The surface this binder covers, on an acyl-CoA thioesterase from Sphingobacteriaceae, combines the face of a helix with the exposed edge of a strand. Every structure and binding outcome described here is an in silico prediction, not a measurement.

Target sequence: MTQKDHLEDFKFRTPVEIRFIDLDAFRHVNNAIYLTYCEVARTKYWQEVIKWDWNLMGIIIASATIDYIKPLTLKDQLLIYVRTSKVGNKSFELAYILTSESQKGITIHAKAKTTCVCIDYNTNKTSLIPSDYKKTMEIETTGNVNKSS

Starting binder, a 92-residue minibinder: SAFESAEEFVRARGLDPALFDPEKIESLLRRARERGENLDAAAIPSPDGSRVSVFIFLSDPDRPGRVHAHFVAMFRDPADAALLVEWLKAQQ

Modelled complex:
């Protein structure tokens, strides 16, 4: 658990739809579906913040850690916060906070991290992060995000 | 009839993975058995729908609130991914 898992460190968030088919027999979202919600959110993050052209450079999720804190239900208005937390040469880490918003404020439901690896889908080999994307992600981890006030 | 390994299953069913790590699968299956971890599996499509990644999920039954997901294969065909997911779930 790091101090960078606080909501104030995240600039990007997006709503994600919870569907009835996502629920188990006890009306809770199945644990594996949280990764699907993270995928929806990171796709929008890549499109809007990084300007990623995922048709040209592929990404695989090598691993993830998910800490489930409070179950999601169909009534929750799910908002997922996403940021780049670490940047390597071929890989990077995204951090996520899954929240719901109500008149009482924000509830944290889960925290996740994914290790993402760039892959060339034509060759199925790992690739370097495109330099423009790497620069943007490095600003996200070390730049003005942490010093904004 | 059961297959001895993920590699035998993929070969016998004629599945065509773009990426496939049978040694990692066997290591994770053995780890789950030795540690008594809960094991699940799922297929997660890429954003453009051109690929499907298969993950093994492990959690300590004493700490079910923390789950670790491990990438083990990638397919172009979602039907192939689904067959591997079902085989993985049957190993627990």
């Amino acid at each position: 658990m790091t101090q960078k898992d606080h909501l104030e460190d995240f600039k990007f968030r997006t709503p994600v739809e919870i569907r009835f088919i996502d629920l188990d027999a006890f009306r809770h979202v199945n644990n594996a579906i949280y990764l699907t919600y993270c995928e929806v959110a990171r796709t929008k993050y890549w499109q809007e913040v990084i300007k990623w052209d995922w048709n040209l450079m592929g990404i695989i999720i090598a691993s993830a850690t998910i800490d489930y804190i409070k179950p999601l239900t169909l009534k929750d208005q799910l908002l997922i916060y996403v940021r780049t937390s670490k940047v390597g040469n071929k890989s990077f880490e995204l951090a996520y906070i899954l929240t719901s918003e109500s008149q009482k404020g924000i509830t944290i439901h889960a925290k996740a991290k994914t290790t993402c690896v760039c892959i060339d889908y034509n060759t199925n080999k790992t690739s370097l992060i495109p330099s423009d994307y790497k620069k943007t992600m490095e600003i996200e981890t070390t730049g003005n995000v942490n010093k904004s006030s | 009839s059961a297959f001895e390994s993920a590699e035998e299953f993929v070969r016998a069913r004629g599945l065509d993975p773009a990426l496939f790590d049978p040694e990692k699968i066997e290591s994770l299956l053995r780890r789950a058995r030795e540690r008594g971890e809960n094991l699940d599996a799922a297929a997660i499509p890429s954003p453009d729908g051109s690929r499907v990644s298969v993950f093994i999920f492990l959690s300590d039954p004493d700490r079910p609130g923390r789950v670790h997901a491990h990438f083990v294969a990638m397919f172009r065909d979602p039907a192939d991914a689904a067959l591997l997911v079902e085989w993985l779930k049957a190993q627990q």

At the outset, the binder's Ile44 and Phe57 rest on the target helix around Leu35, while its third strand pairs with the target strand between Ala62 and Tyr68. Each variant is compared with the template, the best design so far.

## Position 47

If the binder undergoes substitution of proline 47 to glycine, its complex with the target is predicted to form more readily. In this loop, proline packs against target Thr43, whereas glycine makes a backbone hydrogen bond to Glu39. Glycine's flexibility and free amide hydrogen plausibly allow that bond. Gly47 enters the template.

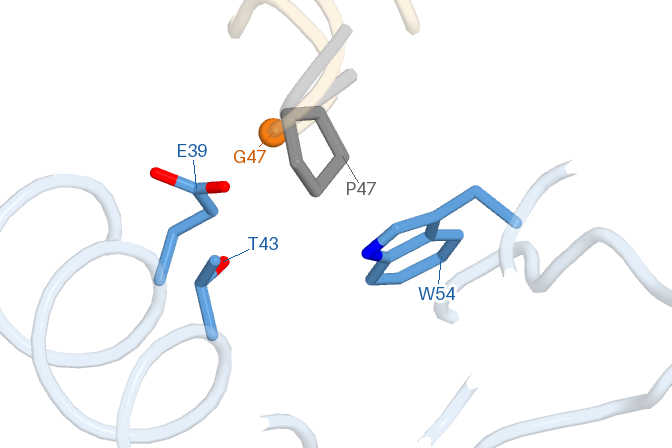
Proline 47 to glycine near target Glu39, Thr43 and Trp54, with the old side chain gray, the new one orange and target residues blue. Here and below, any dashes link polar atoms that lie close in one sampled model; a bond that most other predictions lack is treated as absent in the text.

## Position 44

As far as binding the target goes, isoleucine 44 to valine is predicted to be beneficial. Isoleucine, on the first strand, contacts target Leu35; valine touches Thr36 as well. Binder Phe55 also settles onto Leu35, suggesting that the smaller side chain lets the sheet sit closer to the helix. Val44 is kept.

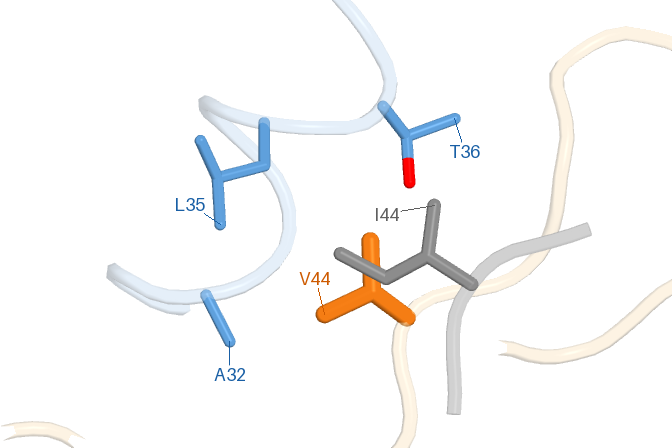
Isoleucine 44 to valine beside target Ala32, Leu35 and Thr36.

## Position 46

The serine 46 to proline variant is expected to bind the target far worse. Both residues only graze target Thr36 and Glu39, so contacts do not explain the loss. Proline may force an unsuitable shape on the loop leading to Gly47. Ser46 stays.

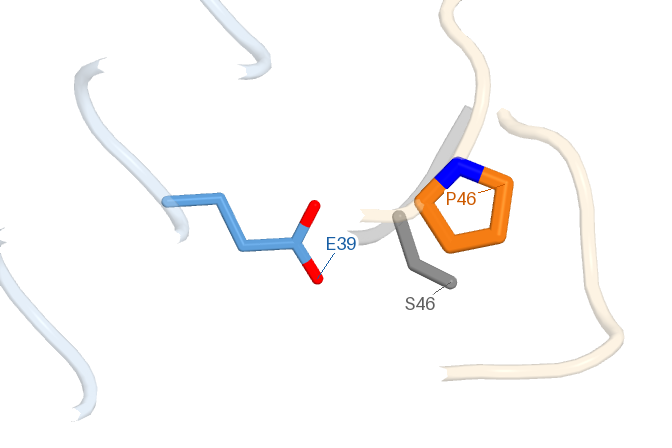
Serine 46 to proline near target Glu39.

## Positions 55 and 65

Put simply, phenylalanine 55 to tryptophan together with glycine 65 to asparagine makes this binder stick more tightly in the model. On the second strand, the larger ring retains target Leu35 and Ile61 and extends to Ser63. In the loop, Asn65 preserves glycine's backbone hydrogen bond with target Tyr68 and adds packing against it. Either could be responsible, and both join the template.

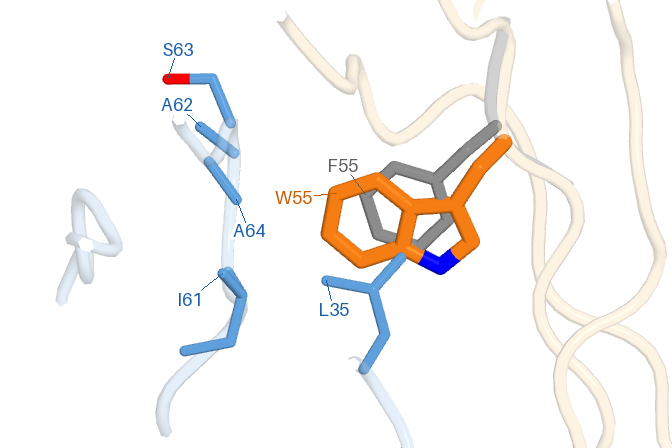
Phenylalanine 55 to tryptophan among target Leu35, Ile61, Ala62, Ser63 and Ala64.

## Position 31

Arginine 31 to glutamate gives predicted affinity parity. This position on the binder's second helix has no lasting target contact with either residue, which probably explains why reversing its charge matters so little. The template is unchanged.

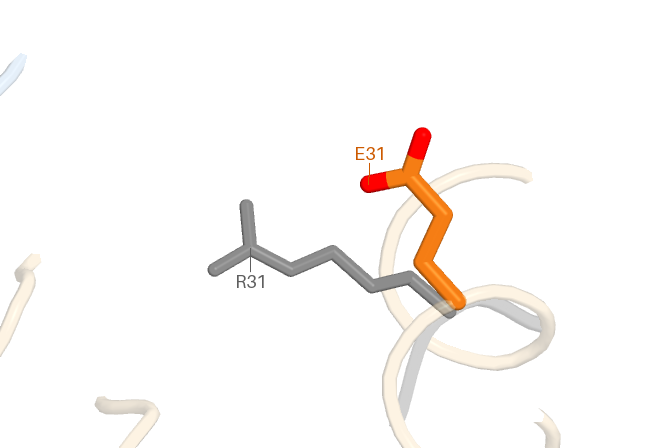
Arginine 31 to glutamate, with no target residue near enough to draw.

## Positions 19 and 71

If the binder takes both leucine 19 to tyrosine and phenylalanine 71 to tryptophan, the complex is expected to form about as readily. Loop residue 19 loses its hold on target Ile60. On the third strand, Trp71 still touches Ile60 but gives up phenylalanine's packing and backbone hydrogen bond with Ala62. These contacts appear dispensable, and neither substitution is adopted.

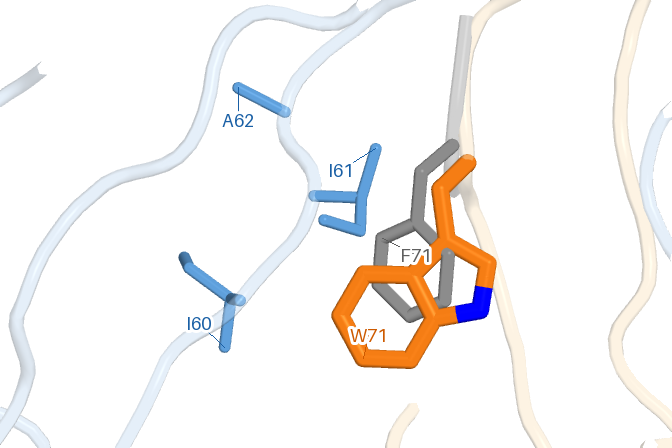
Phenylalanine 71 to tryptophan beside target Ile60, Ile61 and Ala62.

## Positions 42 and 66

For predicted binding, alanine 42 to glutamate combined with arginine 66 to glycine is strongly detrimental. On the first strand, Glu42 presses against target Ala32, which alanine only brushes. On the third, Gly66 forfeits arginine's packing on Thr65 and Asp67 and its salt bridge to Asp67. A charge beside a nonpolar patch could be costly, as could a strand loosened by glycine, but the pair cannot separate these effects. Both are discarded.

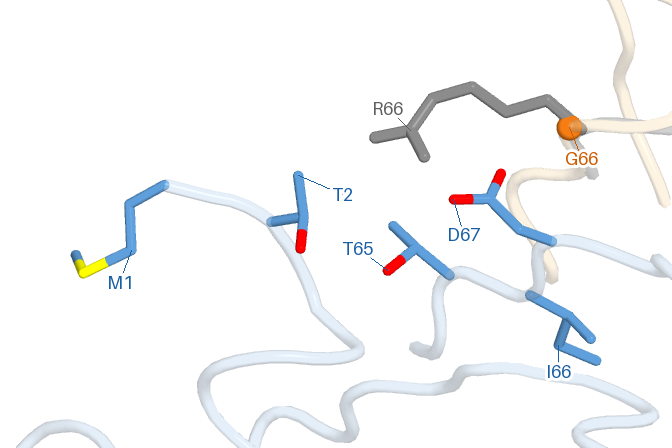
Arginine 66 to glycine near target Thr65, Ile66 and Asp67.

## Position 66

The arginine 66 to glutamine variant binds the target about as well in the model. Glutamine only skims target Ile66 and Asp67, and the salt bridge disappears, while binder His68 picks up Thr65. Losing that bridge is therefore unlikely to explain the previous variant's drop by itself. Arg66 remains.

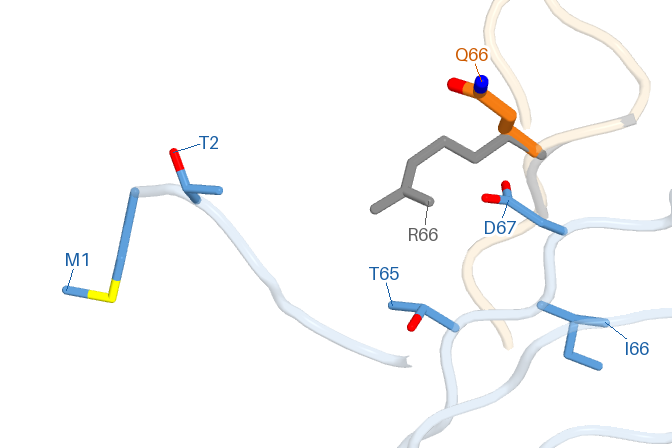
Arginine 66 to glutamine near target Thr65, Ile66 and Asp67.

## Position 44 again

Valine 44 to phenylalanine is predicted to make the binder stick much less tightly. The ring contacts target Ala32 and Leu35 instead of Leu35 and Thr36. Next door, binder Pro45 loses both its packing on Ile33 and its backbone hydrogen bond to Thr36. Bulk here seems to lever the strand off the helix, consistent with valine outperforming isoleucine. Val44 stays.

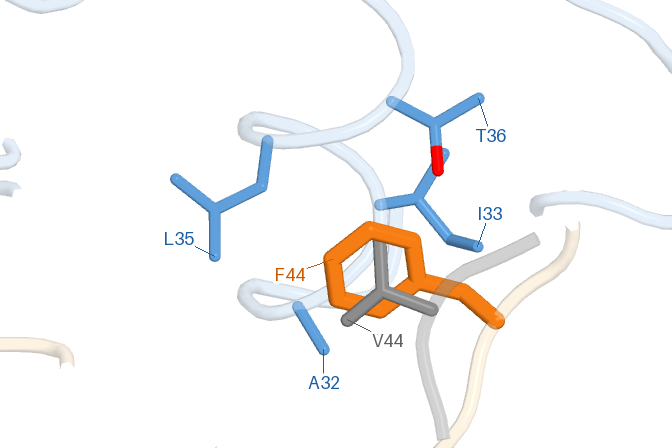
Valine 44 to phenylalanine against target Ala32, Ile33, Leu35 and Thr36.

## Positions 66 and 71

Arginine 66 to leucine with phenylalanine 71 to tyrosine yields parity in computed affinity. Leucine lies against target Asp67 but cannot form a salt bridge. Tyrosine trades phenylalanine's contacts with Ile60 and Ala62 for a glancing approach to Ile61 and Ala62. Both positions look tolerant, though opposing effects could cancel. Neither substitution is retained.

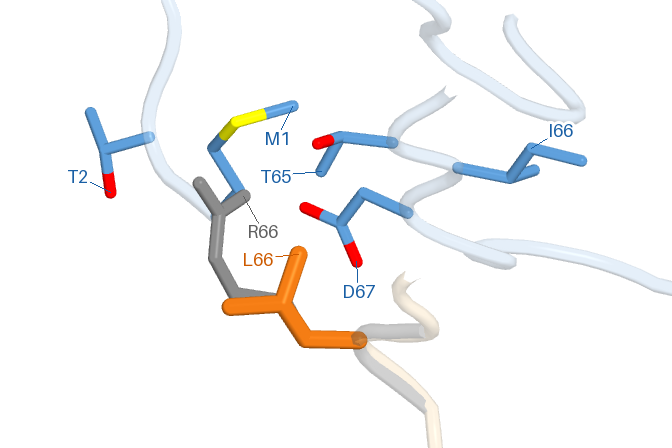
Arginine 66 to leucine near target Thr65, Ile66 and Asp67.

## Position 66 again

With arginine 66 changed to lysine, the modelled complex forms about as readily. Lysine maintains the packing and salt bridge with target Asp67, and Thr65 passes to binder His68. Since uncharged glutamine performs similarly, positive charge appears optional here. The template keeps arginine.

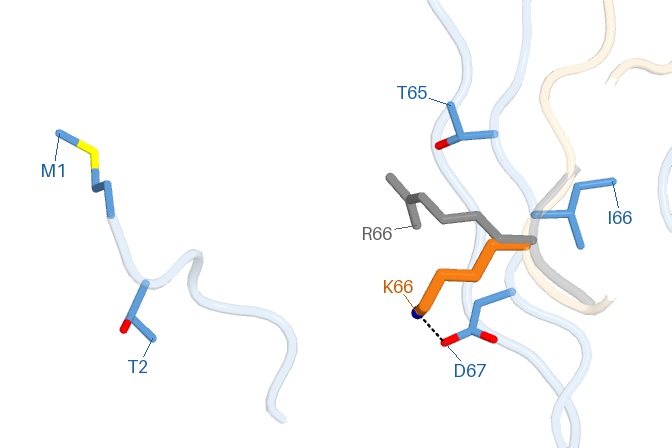
Arginine 66 to lysine near target Thr65, Ile66 and Asp67.

## Position 65

As far as predicted binding goes, asparagine 65 to histidine is neutral. Histidine retains the backbone hydrogen bond with target Tyr68 but not asparagine's packing against it, so that packing probably contributes little. Asn65 remains.

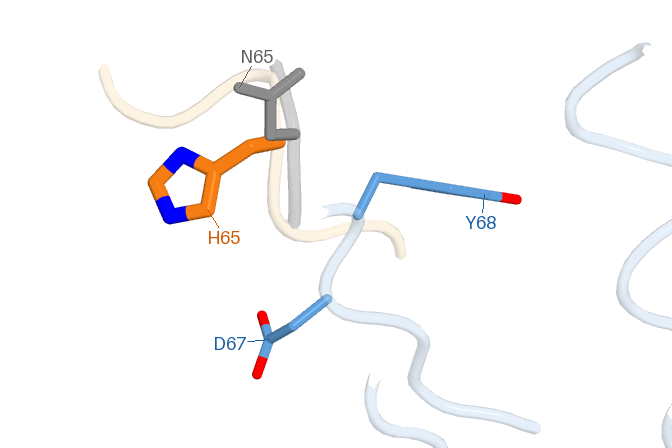
Asparagine 65 to histidine beside target Asp67 and Tyr68.

## Position 19

The leucine 19 to phenylalanine variant is expected to bind about as well. Both hydrophobic side chains rest on target Ile60, and the ring finds no additional partner. Leu19 stays.

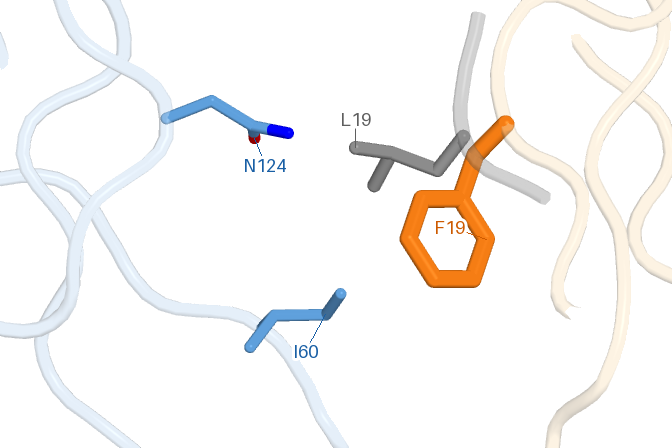
Leucine 19 to phenylalanine near target Ile60 and Asn124.

## Position 45

Put simply, proline 45 to serine makes the binder stick far less tightly in the prediction. The backbone hydrogen bond from this first-strand residue to target Thr36 survives, but packing on Ile33 vanishes. Proline's ring probably supplies a nonpolar contact and a rigidity that serine cannot. Pro45 stays.

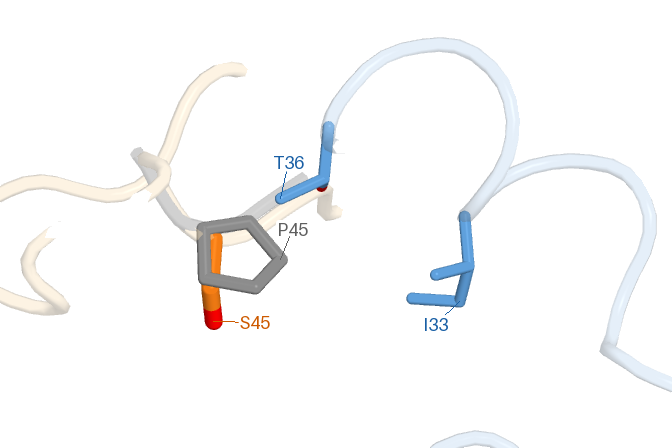
Proline 45 to serine beside target Ile33 and Thr36.

## Position 67

Valine 67 to isoleucine gives parity in predicted affinity. Either residue pairs its backbone with target Ile66 and packs on Tyr68. Both are beta-branched and suit the third strand, and the extra carbon apparently adds little. Val67 remains.

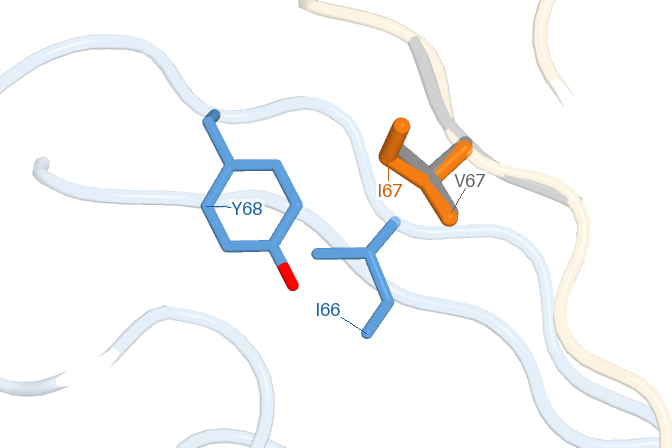
Valine 67 to isoleucine beside target Ile66 and Tyr68.

## Position 71

If the binder undergoes phenylalanine 71 to proline, the complex is predicted to form more readily. Proline still packs on target Ala62 but loses the backbone hydrogen bond to it and the contact with Ile60. Elsewhere, binder His68 gains Thr65, while Lys24 releases Ala62 and Trp55 releases Ser63. These contacts do not explain the gain; a compact, rigid residue may fit this end of the strand pairing better than the aromatics do. Pro71 is carried forward.

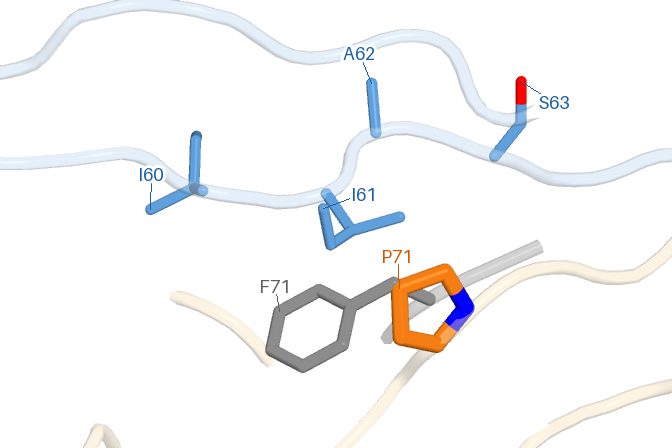
Phenylalanine 71 to proline beside target Ile60, Ile61, Ala62 and Ser63.

## What the predictions favor

The best design carries Val44, Gly47, Trp55, Asn65 and Pro71. It is predicted to bind far better than the starting binder, with a confidently modelled interface.

Final sequence: SAFESAEEFVRARGLDPALFDPEKIESLLRRARERGENLDAAAVPSGDGSRVSVWIFLSDPDRPNRVHAHPVAMFRDPADAALLVEWLKAQQ

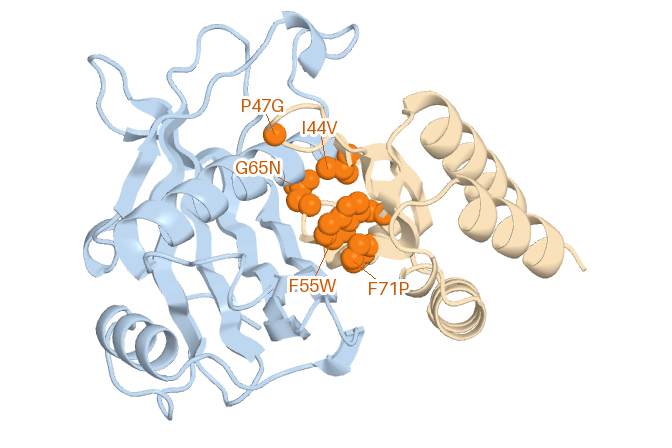
The final complex, with the target pale blue, the binder pale orange and side chains that differ from the start as orange spheres.

Against the target helix, the predictions favor a close, mostly nonpolar fit: a small branched valine at binder position 44, proline at 45 against Ile33, and aromatics at 55 and 57 on Leu35. Target Glu39 takes a backbone hydrogen bond from binder Gly47 and a salt bridge from Arg51.

Along the target strand, binder residues 65, 67 and 69 make backbone hydrogen bonds with Tyr68, Ile66 and Ala64. Side chains matter less here: position 65 accepts asparagine or histidine, 66 needs no charge, and 67 takes valine or isoleucine. At 71, proline is preferred to an aromatic ring.

The predictions argue against a bulky ring at binder position 44, serine at 45, proline at 46, and the combination of glutamate at 42 with glycine at 66.